The face of the target that this binder covers is built mostly from strands, with a few loops at its edge. It offers a cluster of positive charge, some exposed aromatic surface and a proline-containing turn. The target is a (S)-ureidoglycine aminohydrolase cupin domain-containing protein from Micrococcales, and the sequence here may be only one domain of it. The binder is a nanobody, a single antibody domain that reaches its target mainly through three loops, CDR1, CDR2 and CDR3. Every structure and every outcome below is computed, not measured, so each effect on binding is a prediction.

Target sequence: MSYRLWAREDLRTGIWEVTPGEFKSTRPGYDEICQILSGSGTITEPDGSSFEIGPGTLFVTPAGWEGHWTIRETVRKMWVVKNVPADAEQ

Starting binder sequence: QVQLQESGGGLVQAGGSLRLSCAGSGRISSRYIMAWFRQAPGKEREFVSSIHLGSGSTVYRDSVKGRFTIARDNAANAVYLQMNSLKPEDTAVYYCAAGRYEFDFDYWGQGTQVTVSS

The predicted pose of the binder on its target:
Amino acid sequence: MSYRLWAREDLRTGIWEVTPGEFKSTRPGYDEICQILSGSGTITEPDGSSFEIGPGTLFVTPAGWEGHWTIRETVRKMWVVKNVPADAEQ
Amino acid sequence: QVQLQESGGGLVQAGGSLRLSCAGSGRISSRYIMAWFRQAPGKEREFVSSIHLGSGSTVYRDSVKGRFTIARDNAANAVYLQMNSLKPEDTAVYYCAAGRYEFDFDYWGQGTQVTVSS
């Protein structure tokens, strides 16, 4: 569930919430800054590396990023998204 | 100004199939994601499936994987949701959405009713 708080043409921010489960996530043509507000889980990247997420975890998923999310406790996340520079917006 | 129009909803017996269509008017960039959501009576609207128009990359809600297939037709500015092995639990109003970012959509259709009888 996503709830937008503020938006401009190329930049937005909001809150996102997801219950336990697994899913793939991608960032086609935009960067995302994420801070976990509550919950727990693990993010696994294509090279096999992983990191835990929990309250206060701050990370960036740049354009082109892919990751697999394993959510153990319902996650609330603050997010900020920004489009890549103008040569990508034709 | 993108306008989305869903079609293909209706009444079907459990185990049956339906194909939903969502046609867009106006400019829809290949950088956009198009998605299906659904809302059953008394429930919150929930994500069903999405497709990135440029890459063709798809995402599915776990409960529909293997039963539903999303597809794009960029020339027609449209996406389709093929729904097989329908269950009464799939009964809902299905909404088409479009936007630049995963799970944050700017444009929404009016919805099409899908009713699966037992």
């Amino acid at each position: 569930m996503s709830y937008r708080l503020w938006a401009r043409e190329d930049l937005r921010t909001g809150i996102w919430e997801v219950t336990p489960g697994e899913f793939k996530s991608t960032r086609p043509g935009y960067d995302e800054i994420c801070q976990i507000l509550s919950g727990s889980g693990t993010i696994t990247e294509p090279d096999g590396s992983s990191f835990e997420i929990g309250p206060g975890t701050l990370f960036v998923t740049p354009a082109g990023w892919e990751g697999h999310w394993t959510i153990r406790e319902t996650v609330r996340k603050m997010w900020v998204v920004k489009n890549v520079p103008a040569d990508a917006e034709q | 100004q993108v306008q989305l129009q869903e079609s293909g909803g209706g009444l079907v017996q459990a185990g049956g199939s339906l194909r939903l269509s969502c046609a867009g008017s106006g400019r829809i960039s290949s950088r956009y994601i198009m998605a299906w959501f659904r809302q059953a009576p008394g429930k919150e609207r929930e994500f069903v499936s999405s497709i990135h128009l440029g890459s063709g990359s798809t995402v599915y809600r776990d409960s529909v994987k293997g039963r539903f297939t999303i597809a794009r037709d960029n020339a027609a500015n449209a996406v389709y949701l093929q729904m097989n092995s329908l269950k009464p639990e799939d009964t809902a109003v299905y909404y088409c959405a479009a936007g630049r970012y995963e799970f944050d959509f700017d444009y929404w259709g009016q919805g099409t009713q899908v009713t699966v009888s037992s």

Residues are numbered sequentially along each chain shown, not by an antibody scheme.

In the starting design, CDR3 does most of the work. The binder's Asp104 and Asp106 both form salt bridges with the target's Arg4 and Arg12, and its Glu102 pairs with the target's Arg27. Binder Tyr101 lies against target Arg12, Tyr30, Val81 and Asn83, and also hydrogen-bonds to Asn83. Binder Arg100 reaches the backbone of target Pro28 and Gly29. From the other loops, Ile33 and His52 rest on target Pro28, while Arg31 sits by the target's tail, at Ala88 and Glu89.

Trial 1 makes the substitution V59Y in CDR2, and predicted binding is reduced. The starting Val59 only grazes target Lys24, so little contact is at stake. With tyrosine there, the model no longer places the binder with confidence. The contacts do not explain why, and the starting design remains the running best.

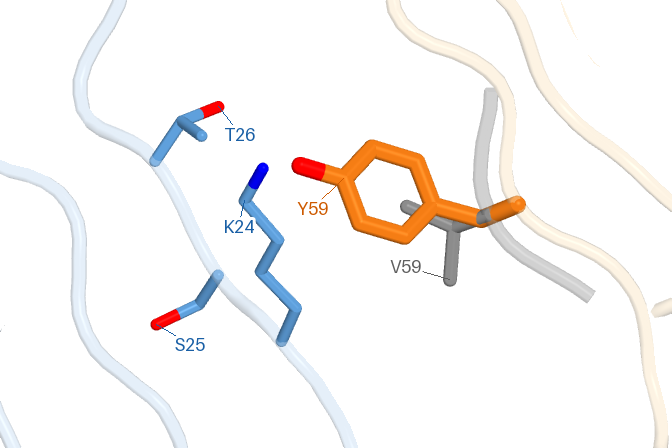
Close-up of V59Y in CDR2 beside target residues Lys24, Ser25 and Thr26, with the old side chain gray, the new one orange and the target's residues blue. Throughout, dashed lines are the polar contacts of just the one model drawn; a bond that most other predictions lack is treated as absent in the text.

Trial 2 combines H52F in CDR2 with R100D and Y101H in CDR3. Predicted binding is much reduced. The starting His52 touches target Pro28, Arg100 hydrogen-bonds to the backbone of Pro28 and Gly29, and Tyr101 covers target Arg12, Tyr30, Val81 and Asn83. None of the three replacements has a reliable position in the model. A likely factor is the loss of Tyr101's large aromatic surface, but the three changes cannot be separated. The starting design stays the running best.

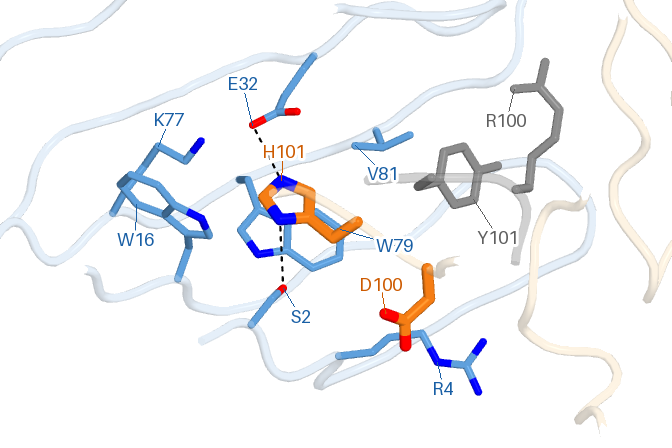
Close-up of R100D and Y101H in CDR3, with target residues Ser2, Arg4, Trp16, Glu32, Lys77, Trp79 and Val81.

Trial 3 is a single substitution in CDR3, D104L, and it leaves predicted binding much reduced. Asp104 holds salt bridges with target Arg4 and Arg12 and also lies against target Trp79. Leucine can still offer a greasy surface to the tryptophan, but it has no charge to set against two arginines, which is probably the main loss. The pose becomes unreliable, and the starting design is kept.

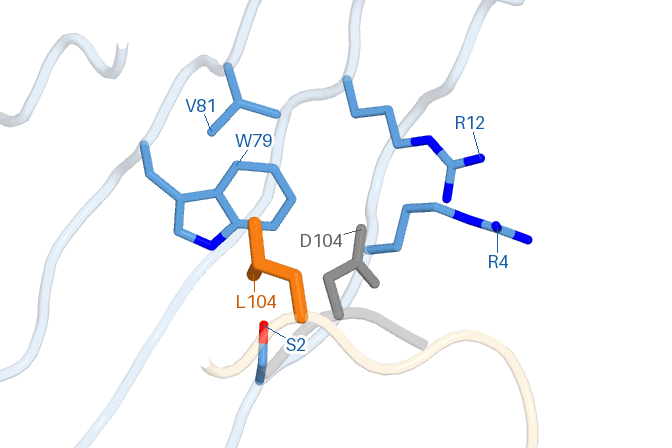
Close-up of D104L in CDR3, with target residues Ser2, Arg4, Arg12, Trp79 and Val81.

Trial 4 turns to CDR1 with R31L. Again, predicted binding is much reduced. The side chain of Arg31 hydrogen-bonds to the backbone of target Ala88 and rests on target Glu89, near the end of the target chain. Leucine can neither make that hydrogen bond nor answer the glutamate's negative charge, a plausible reason for the loss. The model gives the variant no dependable placement, so the running best is unchanged.

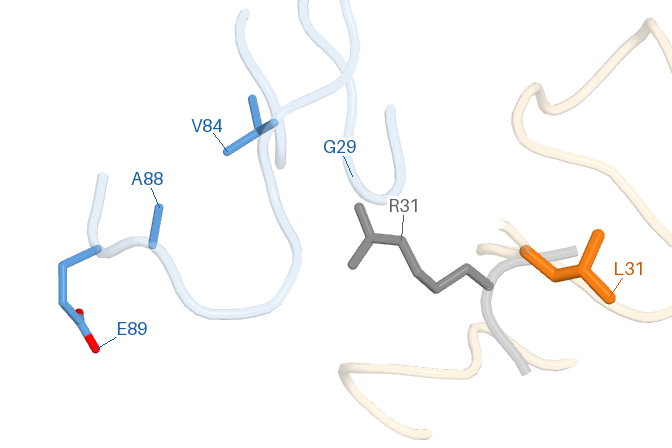
Close-up of R31L in CDR1 at the target's tail, with target residues Gly29, Val84, Ala88 and Glu89.

Trial 5 pairs H52F with R100D, this time leaving Tyr101 alone. The result is still a much reduced predicted binding. His52 gives up its place on target Pro28, and Arg100 its hydrogen bonds to the backbone of Pro28 and Gly29, with no trustworthy contacts in exchange. Aspartate is shorter than arginine and opposite in charge, so it probably cannot replace that reach. Which of the two substitutions costs more remains open, and the starting design carries on.

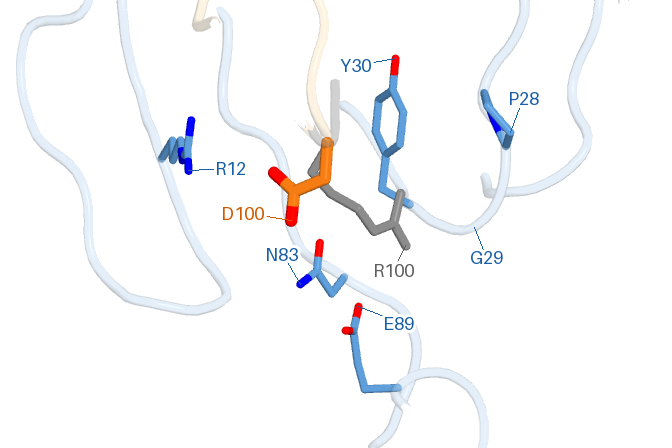
Close-up of R100D, laid onto the earlier design's pose, with target residues Arg12, Pro28, Gly29, Tyr30, Asn83 and Glu89.

Trial 6 brings together I33L in CDR1, T58S in CDR2 and F105Y in CDR3; predicted binding is greatly improved. Leu33 keeps the isoleucine's place on target Pro28. Ser58 has no lasting contact, where Thr58 only brushes target Lys24. Tyr105 lies at the margin of target Arg4, without the backbone hydrogen bond that Phe105 makes there. The gains appear elsewhere: binder Phe47 now meets target Phe23, and binder Asp62 pairs backbone to backbone with target Glu22 and touches target His68. Binder Glu102 gives up its packing on target Thr26. A slightly resettled binder could account for this, but no one substitution earns the credit. All three are carried forward in the new running best.

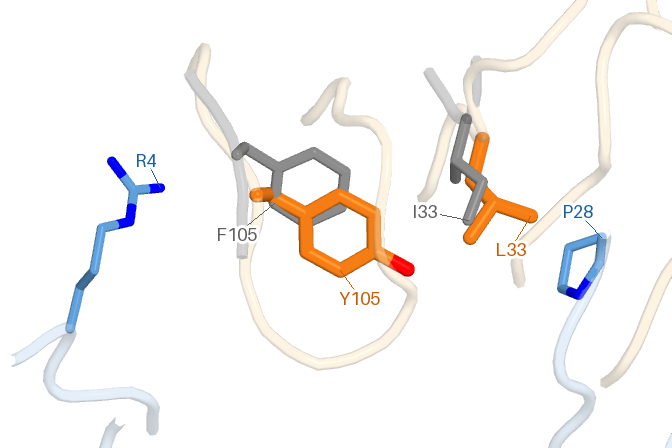
Close-up of I33L and F105Y, with target residues Arg4 and Pro28.

Trial 7 changes that new Tyr105 alone, as Y105M, and predicted binding is improved. The tyrosine scarcely reaches target Arg4, whereas at Met105 the binder's backbone hydrogen-bonds to it. Against this, binder Arg100 loses a hydrogen bond to target Asn83. One contact is exchanged for another, so the contacts explain the gain only in part. As the sole change, the methionine can be credited with it, and it joins the running best.

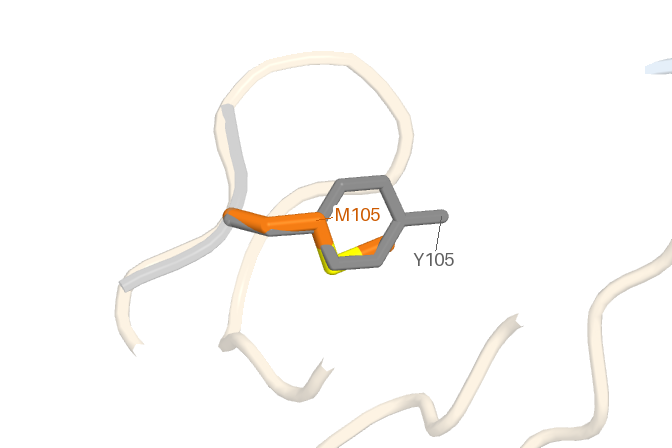
Close-up of Y105M in CDR3, where no target residue is close enough to be drawn.

Trial 8 returns to V59Y, now together with F103S in CDR3. Predicted binding is improved. In the running best, Val59 rests on target Lys24; Tyr59 covers Lys24, Thr26 and Glu66 and hydrogen-bonds to the last two. Phe103 lies on target Trp16, Phe23, Ser25 and Arg27, with a backbone hydrogen bond to Ser2. Ser103 gives up most of that surface, but it touches target Trp16 and Trp79 and hydrogen-bonds to Glu32 and Lys77. A small polar side chain probably suits that charged pair better than a bulky ring.

Around these two, Leu33 gains target Thr26, Arg100 regains its hydrogen bond to Asn83 and Glu102 gains one to Ser25, while Met105 loses its backbone bond to Arg4. V59Y alone lowers predicted binding in the starting design, so its value seems to depend on its surroundings, and the two substitutions share the credit. Both are carried forward.

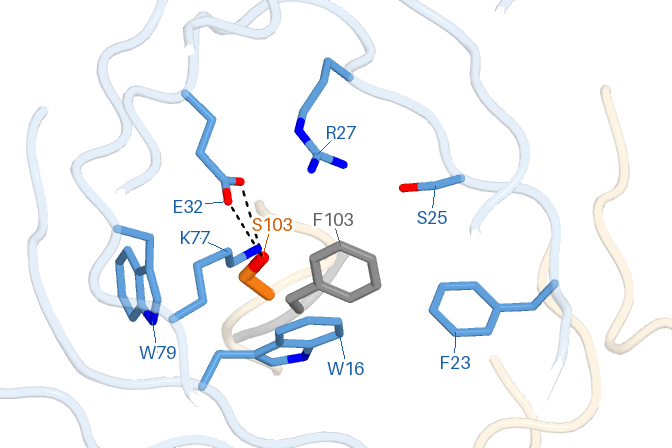
Close-up of F103S in CDR3, with target residues Trp16, Phe23, Ser25, Arg27, Glu32, Lys77 and Trp79.

Trial 9 tests R31N in CDR1, with predicted binding much reduced. In the running best Arg31 has no lasting contact with the target, and neither does Asn31. The visible losses lie nearby: Leu33 lets go of target Thr26 and Pro28, Tyr59 drops its hydrogen bond to Thr26, and binder Glu44 comes close to target Glu17, like charge against like. Losing a positive charge near the target's acidic tail may contribute, though the contacts do not show it directly. The running best stands.

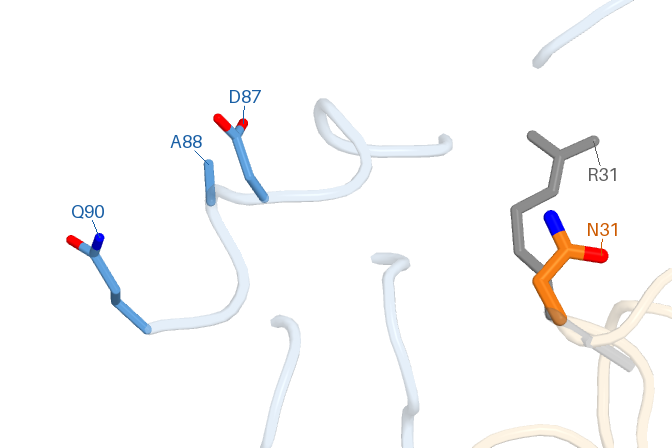
Close-up of R31N in CDR1, with target residues Asp87, Ala88 and Gln90.

Trial 10 combines E102G and D104Y in CDR3, and predicted binding is much reduced. Glu102 forms a salt bridge with target Arg27 and hydrogen-bonds to Ser25 and to the backbone of Thr26. Asp104 bridges Arg4 and Arg12, hydrogen-bonds to Ser2 and lies against Trp79. Neither replacement is placed with any certainty. Both acids vanish from a surface rich in arginine, a sufficient reason in principle, though the two losses cannot be weighed separately. The running best does not change.

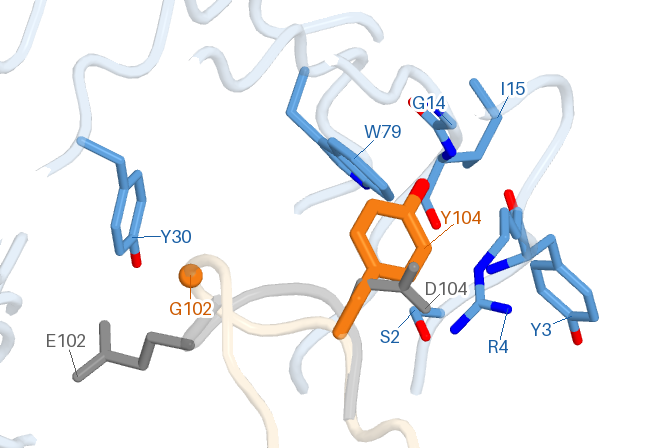
Close-up of E102G and D104Y, laid onto the earlier design's pose, with target residues Ser2, Tyr3, Arg4, Gly14, Ile15, Tyr30 and Trp79.

Trial 11 isolates Tyr101 with Y101I, which leaves predicted binding much reduced. Tyr101 spans target Arg12, Tyr30, Val81 and Asn83, with a hydrogen bond to the asparagine. Isoleucine is greasy enough for the valine, but it lacks both the aromatic ring and the hydroxyl, and that probably matters here. No dependable pose results, and the running best is retained.

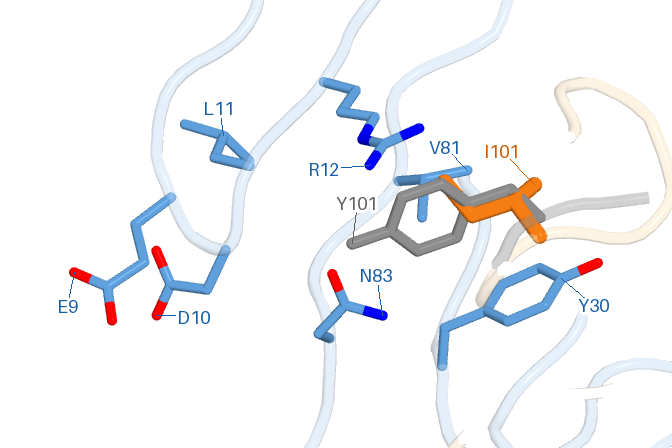
Close-up of Y101I in CDR3, with target residues Glu9, Asp10, Leu11, Arg12, Tyr30, Val81 and Asn83.

Trial 12 tries R31M in CDR1, and predicted binding is much reduced. Like Arg31 before it, Met31 has no steady partner on the target. Ser103 gains a backbone hydrogen bond to target Ser2, but Leu33 loses Thr26, Phe47 loses Phe23 and Tyr59 loses its hydrogen bond to Thr26. Methionine is long but uncharged, so length alone does not seem to replace arginine here. The running best remains in place.

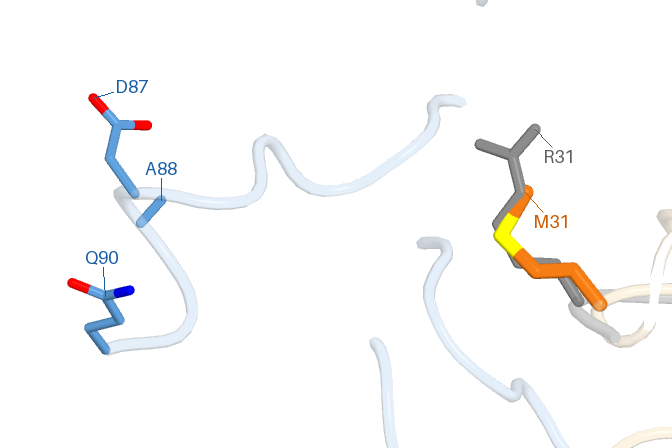
Close-up of R31M in CDR1, with target residues Asp87, Ala88 and Gln90.

Trial 13 joins R100N and E102R in CDR3; predicted binding is much reduced. Arg100 hydrogen-bonds to the backbone of target Pro28 and Gly29 and to Asn83, a reach the shorter asparagine is unlikely to match. At position 102, the salt bridge with target Arg27 is replaced by arginine facing arginine, where repulsion is expected. The modelled pose is not trustworthy, and the share of each substitution is unknown. The running best is kept.

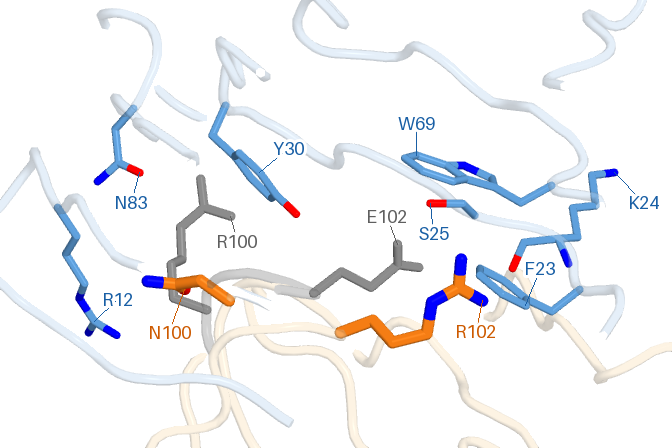
Close-up of R100N and E102R, laid onto the earlier design's pose, with target residues Arg12, Phe23, Lys24, Ser25, Tyr30, Trp69 and Asn83.

Trial 14 couples R27L, at the start of CDR1, with Y101M in CDR3. Predicted binding is much reduced. The binder's own Arg27 has no steady contact with the target, while Tyr101 has its broad patch and its hydrogen bond to target Asn83. Methionine offers neither ring nor hydroxyl, so Y101M is the likelier cause, but the pair leaves this unproven. Neither substitution is carried forward.

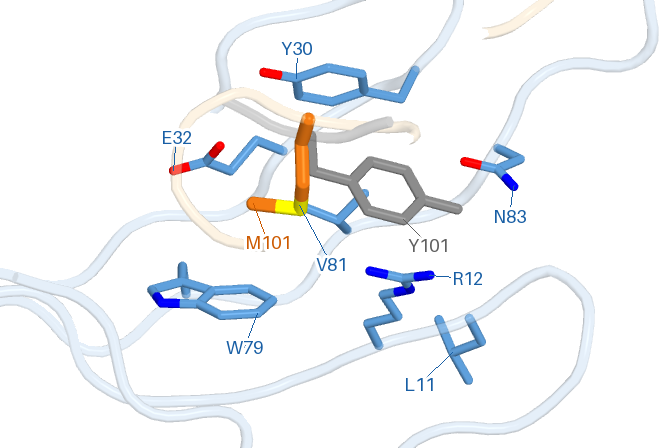
Close-up of Y101M in CDR3, with target residues Leu11, Arg12, Tyr30, Glu32, Trp79, Val81 and Asn83.

Trial 15 makes L33I, Y59G and D106P, one in each loop, and predicted binding is much reduced. Ile33 keeps target Pro28 but loses Thr26. Gly59 only skims Lys24, so the contacts with Thr26 and Glu66 are gone. Pro106 hardly meets Arg4, in place of salt bridges with Arg4 and Arg12. Asp104 also loses its hydrogen bond to Ser2 and its packing on Arg4, though Ser103 gains a backbone hydrogen bond to Ser2. Less side chain and less negative charge both fit the result, in unknown proportion. The running best holds.

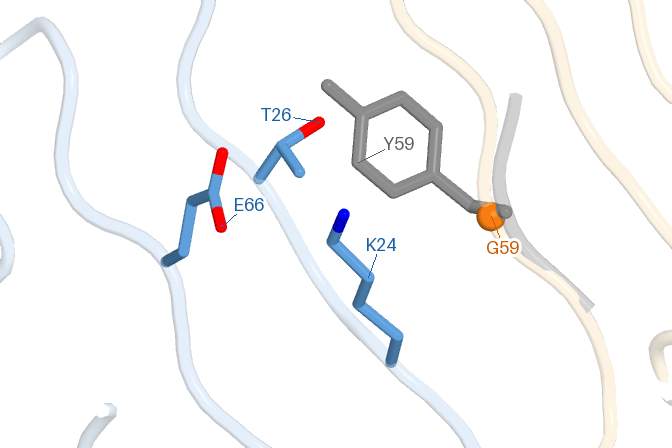
Close-up of Y59G in CDR2, with target residues Lys24, Thr26 and Glu66.

Trial 16 substitutes Y59K, S103L and D106W, leaving predicted binding much reduced. Tyr59 gives up its contacts with target Lys24, Thr26 and Glu66, Ser103 its hydrogen bonds to Glu32 and Lys77, and Asp106 its salt bridges with Arg4 and Arg12. None of the newcomers settles convincingly. Leucine cannot hydrogen-bond through its side chain and tryptophan carries no negative charge, so both are poor matches on paper, but the blame cannot be divided. The running best is unaltered.

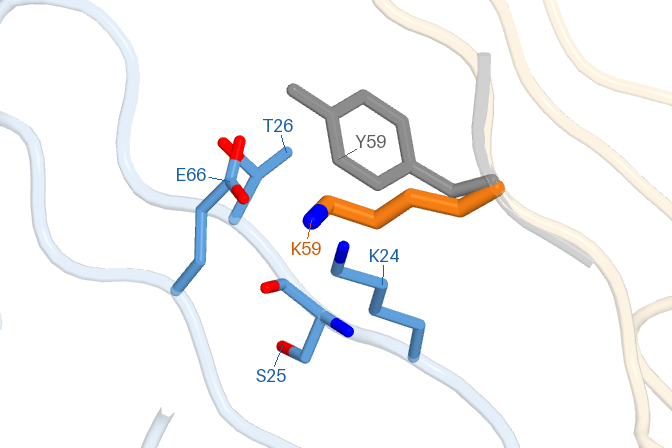
Close-up of Y59K, laid onto the earlier design's pose, with target residues Lys24, Ser25, Thr26 and Glu66.

Trial 17 pairs R31L with E102D, and predicted binding is much reduced. Arg31 has no steady contact in the running best, whereas Glu102 is tied to target Ser25, Thr26, Arg27 and Tyr30. Aspartate keeps the negative charge on a shorter side chain, which may not reach as well. R31L is also costly on its own in the starting design, so the effect of E102D stays uncertain. The running best is unchanged.

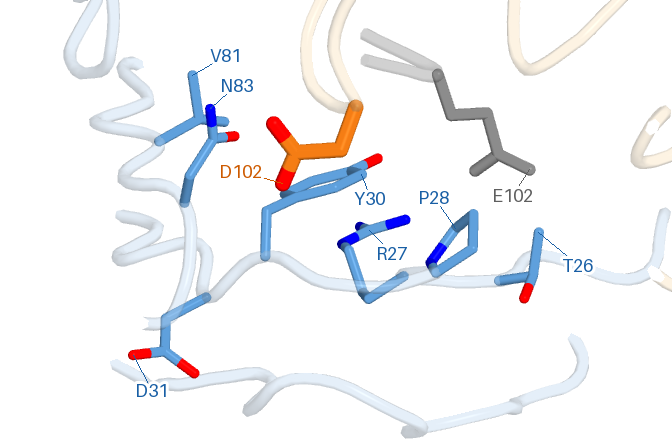
Close-up of E102D, laid onto the earlier design's pose, with target residues Thr26, Arg27, Pro28, Tyr30, Asp31, Val81 and Asn83.

Trial 18 combines Y59Q, R100K and D104E. Although two of the three preserve charge, predicted binding is much reduced. Tyr59's contacts with target Lys24, Thr26 and Glu66, Arg100's hydrogen bonds around Pro28, Gly29 and Asn83, and Asp104's bridges to Arg4 and Arg12 all lose a reliable pose. Matching charge without matching size and shape may not be enough, though the trial does not show which position matters most. None of the three is kept.

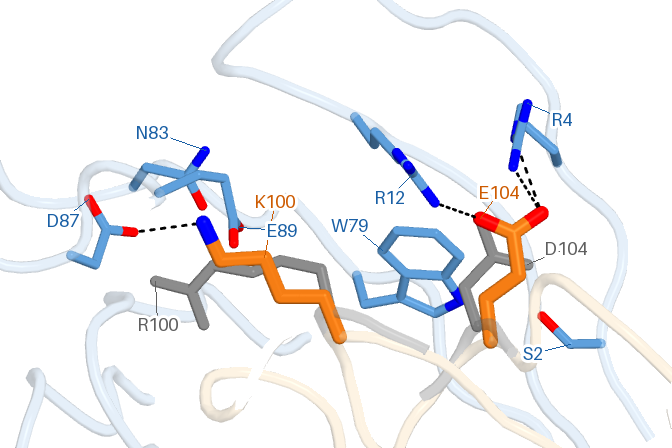
Close-up of R100K and D104E, with target residues Ser2, Arg4, Arg12, Trp79, Asn83, Asp87 and Glu89.

Trial 19 makes L33I in CDR1 and H52Y in CDR2, and predicted binding is much reduced. Tyr52 still rests on target Pro28, as His52 does, and Ile33 also keeps Pro28 but loses Thr26. Further away, Tyr59 loses its hydrogen bond to Thr26, Tyr60 its backbone pairing with Lys24 and Glu102 its hydrogen bond to Ser25, while binder Glu44 nears target Glu17. The changed shapes may disturb how the binder sits, but the contacts do not say which one is responsible. The running best is not replaced.

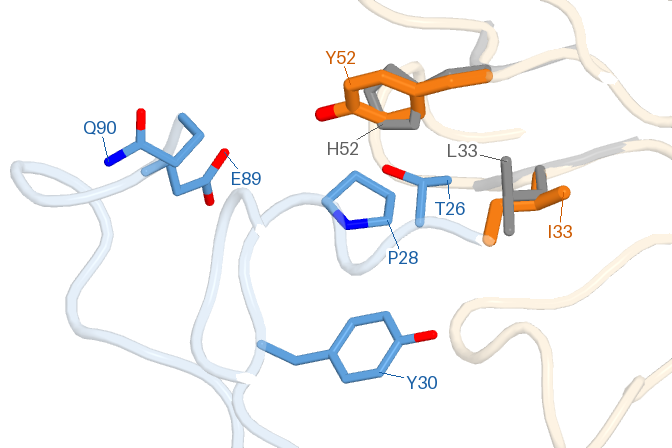
Close-up of L33I and H52Y, with target residues Thr26, Pro28, Tyr30, Glu89 and Gln90.

The overall best is therefore the design from trial 8. It differs from the start by I33L, T58S, V59Y, F103S and F105M, and its predicted binding is much better than the starting design's.

Final binder sequence: QVQLQESGGGLVQAGGSLRLSCAGSGRISSRYLMAWFRQAPGKEREFVSSIHLGSGSSYYRDSVKGRFTIARDNAANAVYLQMNSLKPEDTAVYYCAAGRYESDMDYWGQGTQVTVSS

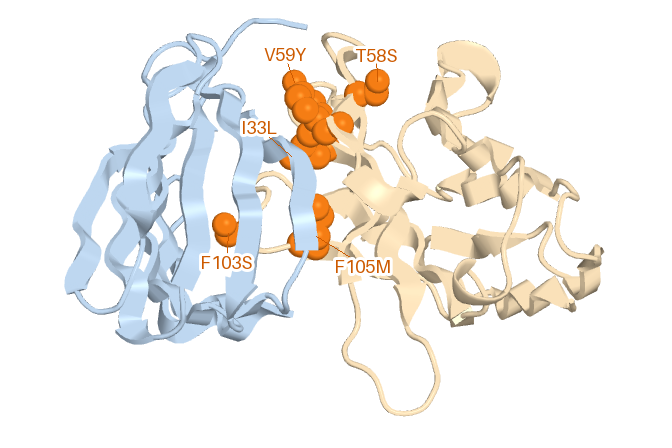
The whole final complex, with the target pale blue, the binder pale orange and the side chains that differ from the start shown as orange spheres.

What this target wants, as far as the predictions show, is a negatively charged CDR3 set around one well-placed tyrosine. They favor aspartate at 104, facing target Arg4 and Arg12: leucine fails there alone, and tyrosine and glutamate fail in company. Asp106 meets the same arginines and Glu102 meets target Arg27. Every replacement tried at these two fails, but always alongside other changes, so keeping the acids is sensible rather than proven. Tyr101 is better supported, since isoleucine alone is costly and histidine and methionine fare no better in combinations; the position seems to want both a ring and a hydrogen-bonding group.

Arginine is favored at 31, where leucine, asparagine and methionine each fail alone, even though its contact with the target's tail is not steady in the final design. Arginine at 100 also looks worth keeping for its reach to Pro28, Gly29 and Asn83, though it is never tested by itself. Around target Pro28, leucine at 33 and histidine at 52 belong to the best design, and their tested replacements fail only in mixed trials.

The predictions also favor a small polar serine at 103, near target Glu32 and Lys77, together with a tyrosine at 59 that reaches Thr26 and Glu66; the pair is supported as a pair. Methionine at 105 has direct support over tyrosine, while serine at 58 has no clear role. The changes to avoid are those that strip or reverse charge opposite the target's arginines, trim Tyr101, or neutralize Arg31. Substitutions that look conservative deserve the same caution, and testing them one at a time would settle much that the combined trials leave open.